Student: The target is an acyl carrier protein from Yinghuangia: MNAPFGYEELSSLMKATAGIAADPLEMAANPESSFADFGLDSLGLMAIVAEIEHNYGTPLGPDAENRKSPREFVELVNSQLTSGV

The starting nanobody, numbered sequentially rather than by an antibody scheme, is: QVQLVESGGGLVQAGGSLRLSCGASGTISDTISNGWYRQASGKQRELVASIDDLDYAAYADSVKGRFTISRDNAKNTVYLQMNSLKPEDTAVYYCKARVLEDGRYHDYWGQGTQVTVSS

Modelled complex:
Amino acid sequence: MNAPFGYEELSSLMKATAGIAADPLEMAANPESSFADFGLDSLGLMAIVAEIEHNYGTPLGPDAENRKSPREFVELVNSQLTSGV
Amino acid sequence: QVQLVESGGGLVQAGGSLRLSCGASGTISDTISNGWYRQASGKQRELVASIDDLDYAAYADSVKGRFTISRDNAKNTVYLQMNSLKPEDTAVYYCKARVLEDGRYHDYWGQGTQVTVSS
Repeated sequence: MNAPFGYEELSSLMKATAGIAADPLEMAANPESSFADFGLDSLGLMAIVAEIEHNYGTPLGPDAENRKSPREFVELVNSQLTSGV
Repeated sequence: QVQLVESGGGLVQAGGSLRLSCGASGTISDTISNGWYRQASGKQRELVASIDDLDYAAYADSVKGRFTISRDNAKNTVYLQMNSLKPEDTAVYYCKARVLEDGRYHDYWGQGTQVTVSS
């Protein structure tokens, strides 16, 4: 099943908002890895959440900033984008 | 005790297409990611496409827009659709599965299939 938000989109946001050069190919290959393993801290994750909420017009919920891994985060974002509110 | 077997390789003219398949023997219900790697003669093996257990995929820049990785969980099969092939895509292609087994991650590799793209 194809998702509207994937590792390519996440990698672009990490670079644009936090200056992190994370390879989306490595994220897909290592879904067990954490954001910290790619060098993104909690402040950087908060900035990414804010950017997604702005761009899509959809709140991600109070726990978005607590997702420790790119895989969990991508899953959360796509679940919110499909909920319609 | 998973064994991976690649198929679908062969000789193709530049601009052509091939679809590689990677079948698995045995049970692989705990696969967390699949990947396709390639190794040209005298070169290092490189990762060209990956897909996780939620079907989120990513690609190396050299193949983006031309290659597509996909999975069929019912058949325990992973595919690589290769379009607009170039002579530089000539390599042995290997599939990989990363599996969570007894709380540990293990990588399984296929034996490889040759892809040759003639100019």

Tutor: Every structure and change in binding here is a computer prediction, not an experimental observation.

Student: The first mutant changes the binder's CDR2, aspartate 53 to tyrosine and alanine 58 to isoleucine. What happens?

Tutor: Predicted affinity is far lower than for the starting design. Asp53 originally forms a salt bridge with the target's Arg71, and Ala58 rests against its Pro24 and Leu25. Tyrosine removes the charge and isoleucine adds bulk. Either could hurt, but the mutant cannot be placed reliably, so its contacts are unknown.

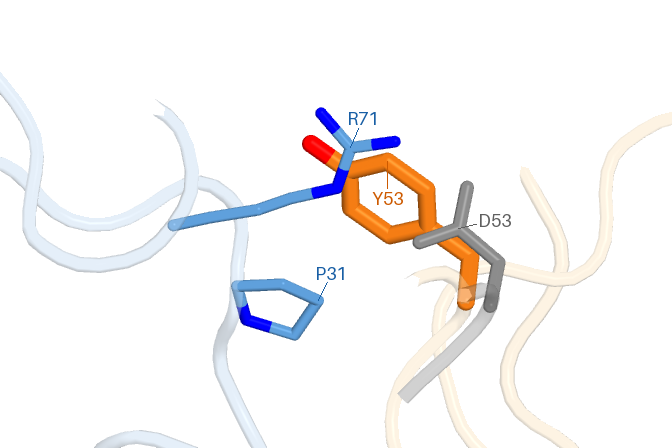
Aspartate 53 to tyrosine is overlaid on the earlier pose, with the old side chain gray, the new one orange, and target Pro31 and Arg71 blue. These views use one predicted model apiece and draw its polar contacts as dashes; the discussion ignores those that don't recur across predictions.

Student: What about serine 50 to glycine with tyrosine 59 to glutamine, also in CDR2?

Tutor: Predicted binding is essentially unchanged, so the starting design stays. Ser50 lies against the target's Ala28 and Ala29, whereas glycine only grazes its Leu25 and Ala28. Position 59 hardly reaches target Glu8 and Leu25 with either side chain.

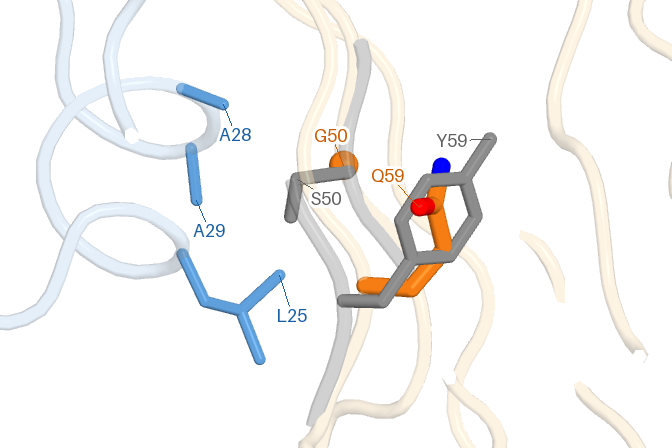
Serine 50 to glycine and tyrosine 59 to glutamine appear with target Leu25, Ala28 and Ala29.

Student: And isoleucine 32 to valine, in CDR1?

Tutor: It ranks about the same and is not kept. Both side chains touch the target's Pro31, so isoleucine's extra carbon seems to add little here.

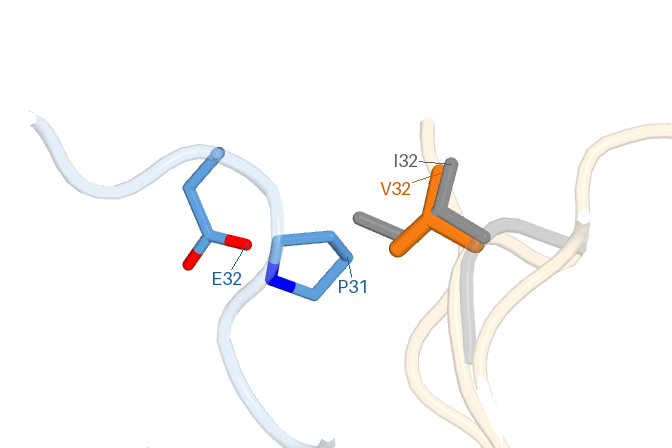
Isoleucine 32 to valine is shown beside target Pro31 and Glu32.

Student: How does isoleucine 51 to phenylalanine fare with aspartate 55 to isoleucine?

Tutor: Predicted binding is reduced. These CDR2 residues start with only glancing contacts, Ile51 with the target's Ala28 and Asp55 with its Met1. The mutant's placement is uncertain, and the contacts do not explain the loss.

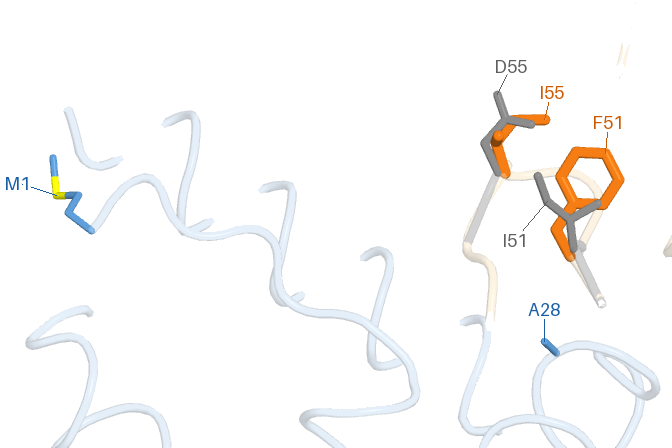
Isoleucine 51 to phenylalanine and aspartate 55 to isoleucine appear with target Met1 and Ala28.

Student: What does alanine 58 to isoleucine do alone?

Tutor: It ranks far lower. No dependable arrangement of the complex emerges, but alanine's methyl group probably fits against the target's helical Pro24 and Leu25 with little room to spare. This replacement could account for the first mutant's loss, leaving the importance of the binder's Asp53 unsettled.

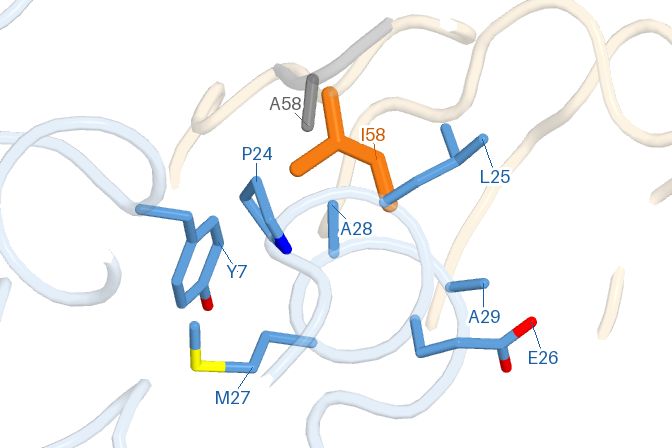
Alanine 58 to isoleucine is overlaid on the earlier pose near target Pro24, Leu25 and Ala28.

Student: Next is aspartate 55 to serine, with arginine 98 to leucine in CDR3.

Tutor: Predicted affinity is much lower. Arg98 hydrogen-bonds to the target's Asn30 and pairs with its negatively charged Glu32, and leucine can do neither. That seems a likelier cause than losing the peripheral Asp55, but the replacements come together and the new contacts are uncertain.

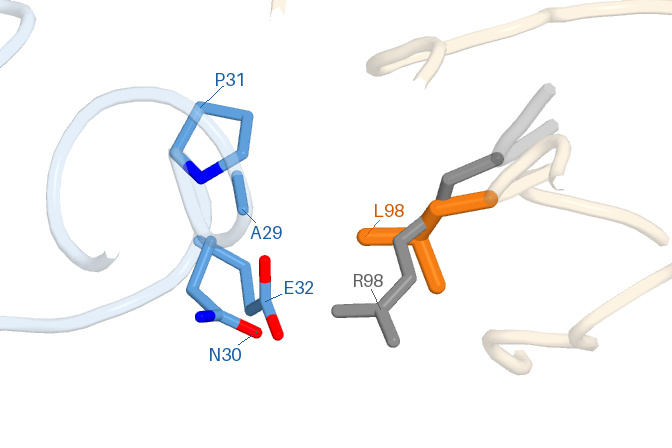
Arginine 98 to leucine is shown with target Asn30, Pro31 and Glu32.

Student: And tyrosine 105 to aspartate, also in CDR3?

Tutor: Predicted binding is about the same, and tyrosine stays. Its ring lies against the target's Glu32, while aspartate puts a like charge nearby. One might expect repulsion, so the contacts do not explain this tolerance.

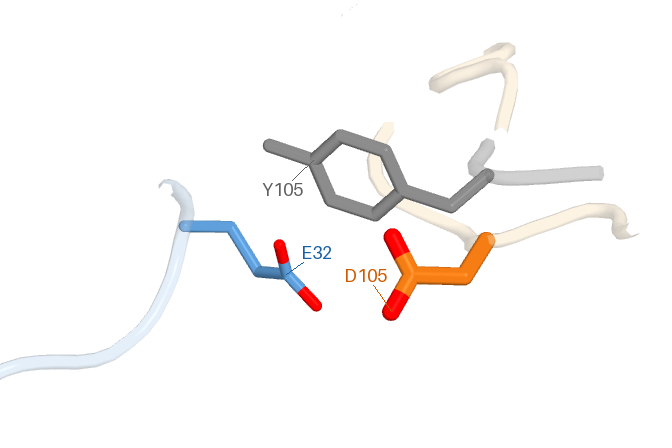
Tyrosine 105 to aspartate is shown beside target Glu32.

Student: Back in CDR2, what about leucine 54 to valine?

Tutor: That mutant ranks lower. Leucine spans the target's Arg71 and Glu75, helix residues whose charged tips sit on nonpolar stems. Valine reaches only Arg71, which suggests it is too short, even though the binder's Tyr56 picks up a contact with Glu75.

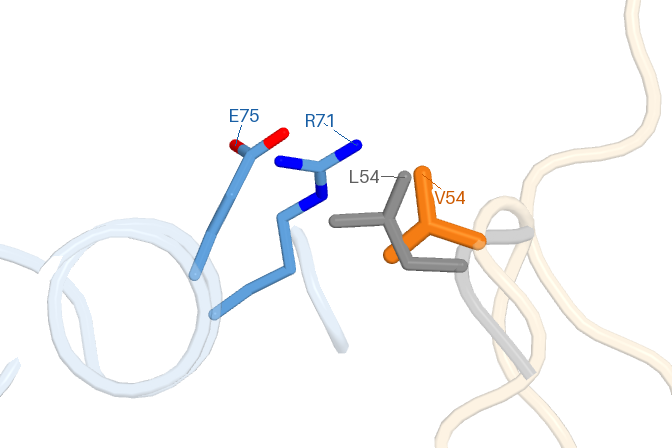
Leucine 54 to valine appears with target Arg71 and Glu75.

Student: What comes of tyrosine 56 to isoleucine, in the same loop?

Tutor: Predicted affinity is higher, making this the best design so far. Tyrosine touches the target's Ala3, Tyr7 and Val74 and hydrogen-bonds to its Asn78. Isoleucine gives up that bond and settles against target Gly6, Tyr7 and Val74. A compact hydrophobic side chain apparently suits this patch better.

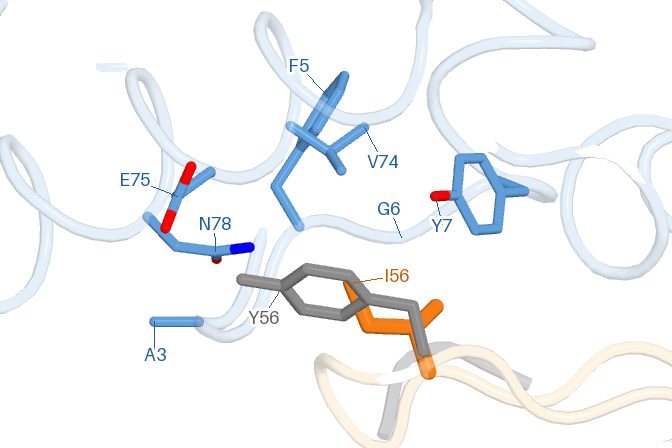
Tyrosine 56 to isoleucine is shown among target Ala3, Gly6, Tyr7, Val74 and Asn78.

Student: Keeping Ile56, what about serine 33 to alanine in CDR1, with leucine 54 to isoleucine?

Tutor: Predicted binding is improved, and both replacements carry forward. Ala33 loses serine's hydrogen bond to the backbone of target Ala29 but still touches that residue and Pro31. Ile54, like leucine, spans target Arg71 and Glu75. Meanwhile, the binder's Ser50 gains hydrogen bonds to the target backbone at Ala28 and Ala29. Neither replacement can be credited alone.

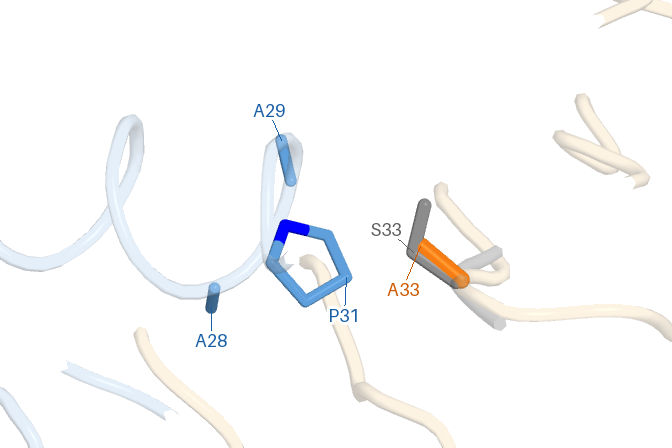
Serine 33 to alanine appears with target Ala28, Ala29 and Pro31.

Student: From there, how do isoleucine 54 to tyrosine and alanine 58 to valine fare?

Tutor: Together they rank far lower. Tyr54 still meets the target's Arg71 and Glu75, and Val58 touches its Ala28 as well as Pro24 and Leu25. However, the binder's Ala33 and Ser50 both lose their hold on target Ala29. Added bulk may be wedging the surfaces apart, though either replacement could be responsible.

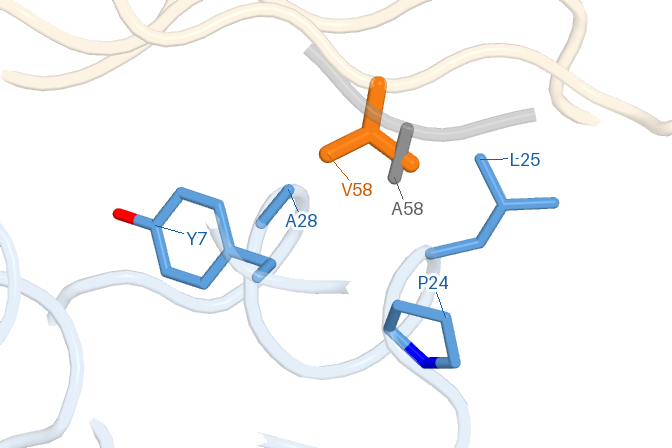
Alanine 58 to valine is shown with target Tyr7, Pro24, Leu25 and Ala28.

Student: What about the reversal, isoleucine 56 to tyrosine?

Tutor: Predicted affinity is lower. In the best design so far, Ile56 nestles against the target's Pro4, Gly6 and Tyr7. Tyrosine returns to target Ala3, Tyr7 and Val74 and restores the bond to Asn78. An added hydrogen bond need not be a net gain, since its partners must give up bonds to water.

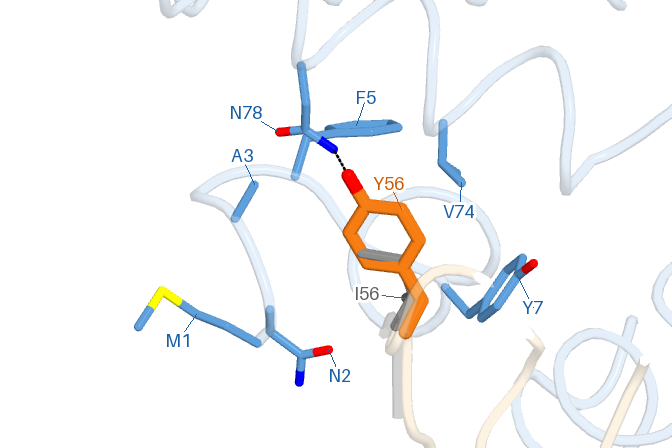
Isoleucine 56 to tyrosine appears with target Ala3, Tyr7, Val74 and Asn78.

Student: And isoleucine 56 to phenylalanine?

Tutor: This also ranks lower. The ring contacts the target's Gly6, Tyr7, Val74 and Asn78, but loses isoleucine's contact with Pro4. Since both aromatic residues trail isoleucine, the ring's size or shape is a likelier problem than tyrosine's hydroxyl.

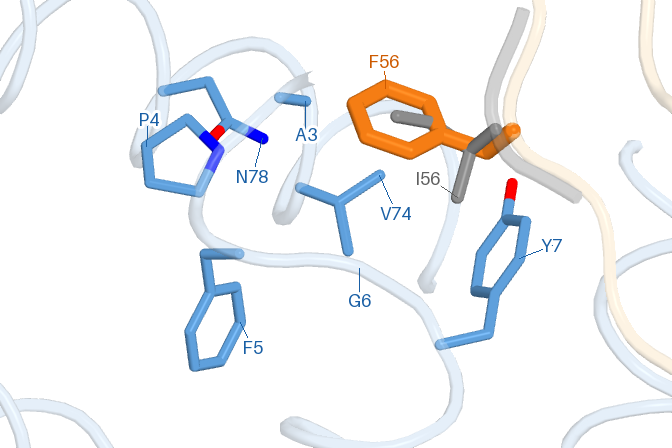
Isoleucine 56 to phenylalanine is shown among target Pro4, Gly6, Tyr7, Val74 and Asn78.

Student: What does serine 50 to alanine do?

Tutor: Predicted binding is improved, giving a new best design so far. Alanine stays against the target's Ala28 and Ala29 without serine's hydrogen bonds to their backbone. It plausibly fills the space without the cost of burying a hydroxyl. Glycine, which brings no gain in the earlier paired mutant, has no methyl group to offer.

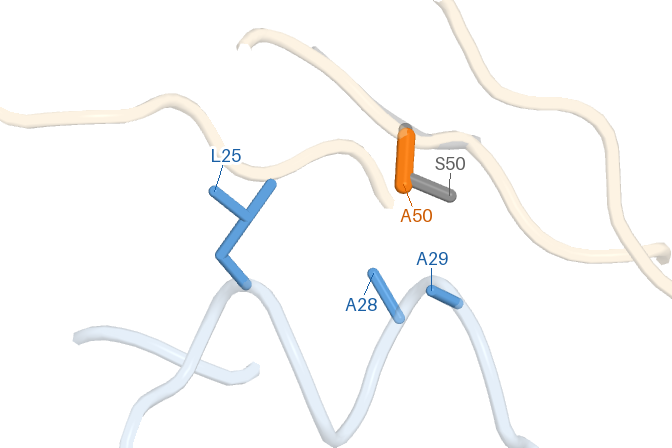
Serine 50 to alanine appears with target Leu25, Ala28 and Ala29.

Student: With Ala50 in place, what about aspartate 52 to asparagine and tyrosine 59 to arginine, both in CDR2?

Tutor: Predicted binding is sharply reduced. Asn52 keeps aspartate's hydrogen bond to the target's Tyr7 and its contact with Pro31, but fits less closely against Tyr7. Position 59 stays marginal, brushing target Leu25 but no longer Glu8. Both replacements make the binder more positive, which may matter near the target's Arg71, but the small contact changes leave the cause unclear.

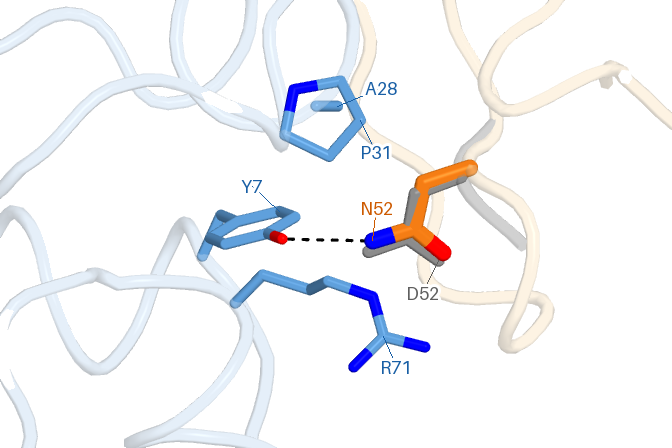
Aspartate 52 to asparagine is shown with target Tyr7, Ala28, Pro31 and Arg71.

Student: And isoleucine 51 to phenylalanine with isoleucine 54 to histidine?

Tutor: Predicted affinity is far lower. Histidine hydrogen-bonds to the target's Arg71 but loses isoleucine's snug fit across Arg71 and Glu75. Position 51 only skims target Ala28 either way. The lost fit is a plausible cause, but Phe51 also appears in an earlier lower-ranking mutant and may contribute.

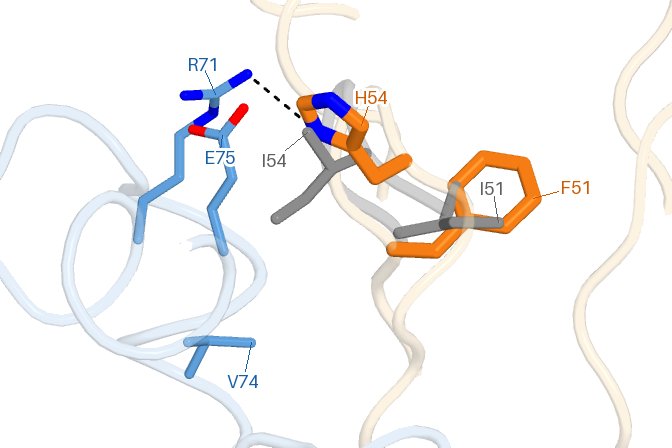
Isoleucine 54 to histidine and isoleucine 51 to phenylalanine appear with target Arg71, Val74 and Glu75.

Student: What happens with alanine 33 to serine?

Tutor: Predicted binding is effectively unchanged, so alanine stays. Serine keeps the contacts with the target's Ala29 and Pro31 and adds hydrogen bonds to its backbone at Ala28 and Ala29. Those bonds may just repay the cost of taking the hydroxyl out of water.

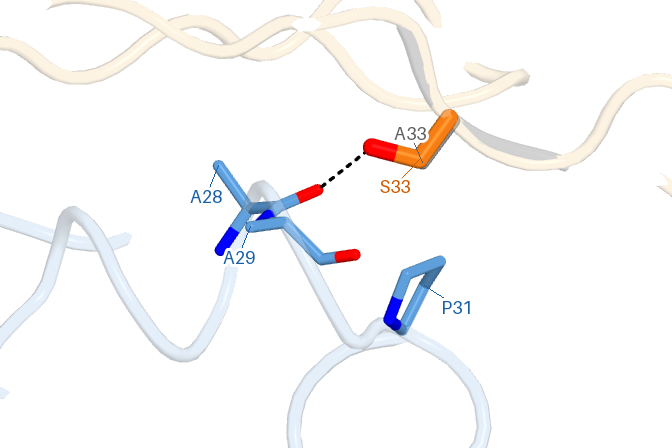
Alanine 33 to serine is shown beside target Ala28, Ala29 and Pro31.

Student: How about isoleucine 32 to valine together with isoleucine 56 to tyrosine?

Tutor: The pair ranks far lower. Val32 keeps the target's Pro31 but loses Glu32, which Ile32 reaches in this design. Tyr56 trades isoleucine's contact with target Gly6 for Ala3, Val74 and the bond to Asn78, while keeping Tyr7. Tyrosine's earlier showing makes it a suspect, though valine may now carry a cost too.

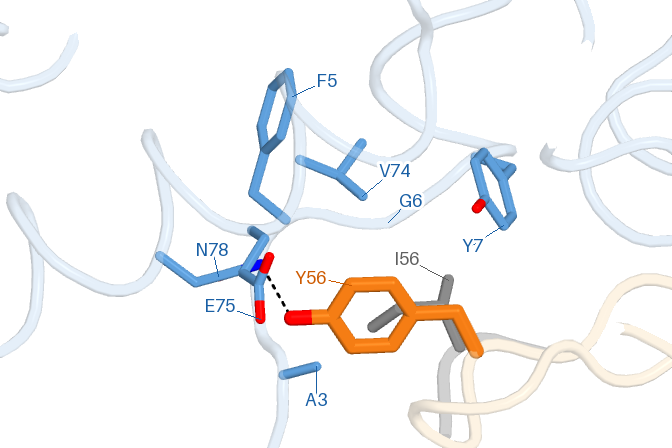
Isoleucine 56 to tyrosine is shown among target Ala3, Gly6, Tyr7, Val74 and Asn78.

Student: Which design is best overall?

Tutor: The one combining serine 33 to alanine, serine 50 to alanine, leucine 54 to isoleucine and tyrosine 56 to isoleucine. Its predicted affinity is far higher than the starting design's, and its interface is modelled with confidence.

Its sequence is: QVQLVESGGGLVQAGGSLRLSCGASGTISDTIANGWYRQASGKQRELVAAIDDIDIAAYADSVKGRFTISRDNAKNTVYLQMNSLKPEDTAVYYCKARVLEDGRYHDYWGQGTQVTVSS

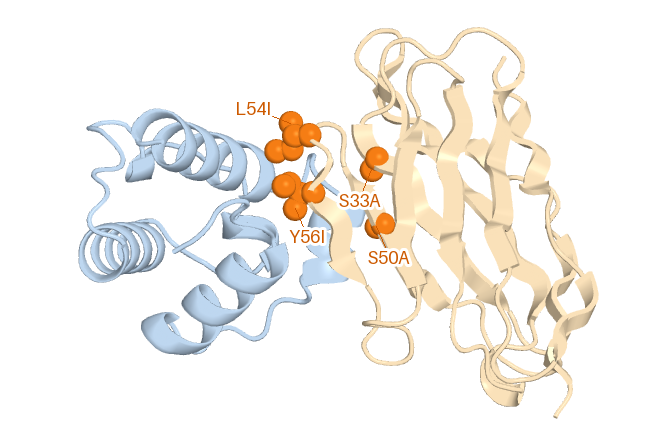
The final complex shows the target in pale blue and the binder in pale orange, with side chains that differ from the start as orange spheres.

Student: So what does this target want from a binder?

Tutor: The predictions favor compact nonpolar side chains, mostly in CDR2. The binder's Ala50 and Ala58 suit the target helix bearing Pro24, Leu25, Ala28 and Ala29. Position 54 favors an aliphatic side chain long enough to span target Arg71 and Glu75, and position 56 favors isoleucine against target Gly6 and Tyr7. In CDR1, Ile32 and a small residue at 33, alanine or serine, cover the target's Pro31.

The best design also keeps its charged contacts: binder Asp52 with target Tyr7, Asp53 with target Arg71, framework Lys64 with target Glu8, and Arg98 with target Asn30 and Glu32. Preserving them looks prudent, although none is tested alone. Binder positions 59 and 105 seem to tolerate some change.

The predictions disfavor bulk at 58, aromatic rings at 56 and shortening 54 to valine. At 50 and 56, they favor a close nonpolar fit over extra hydrogen bonds.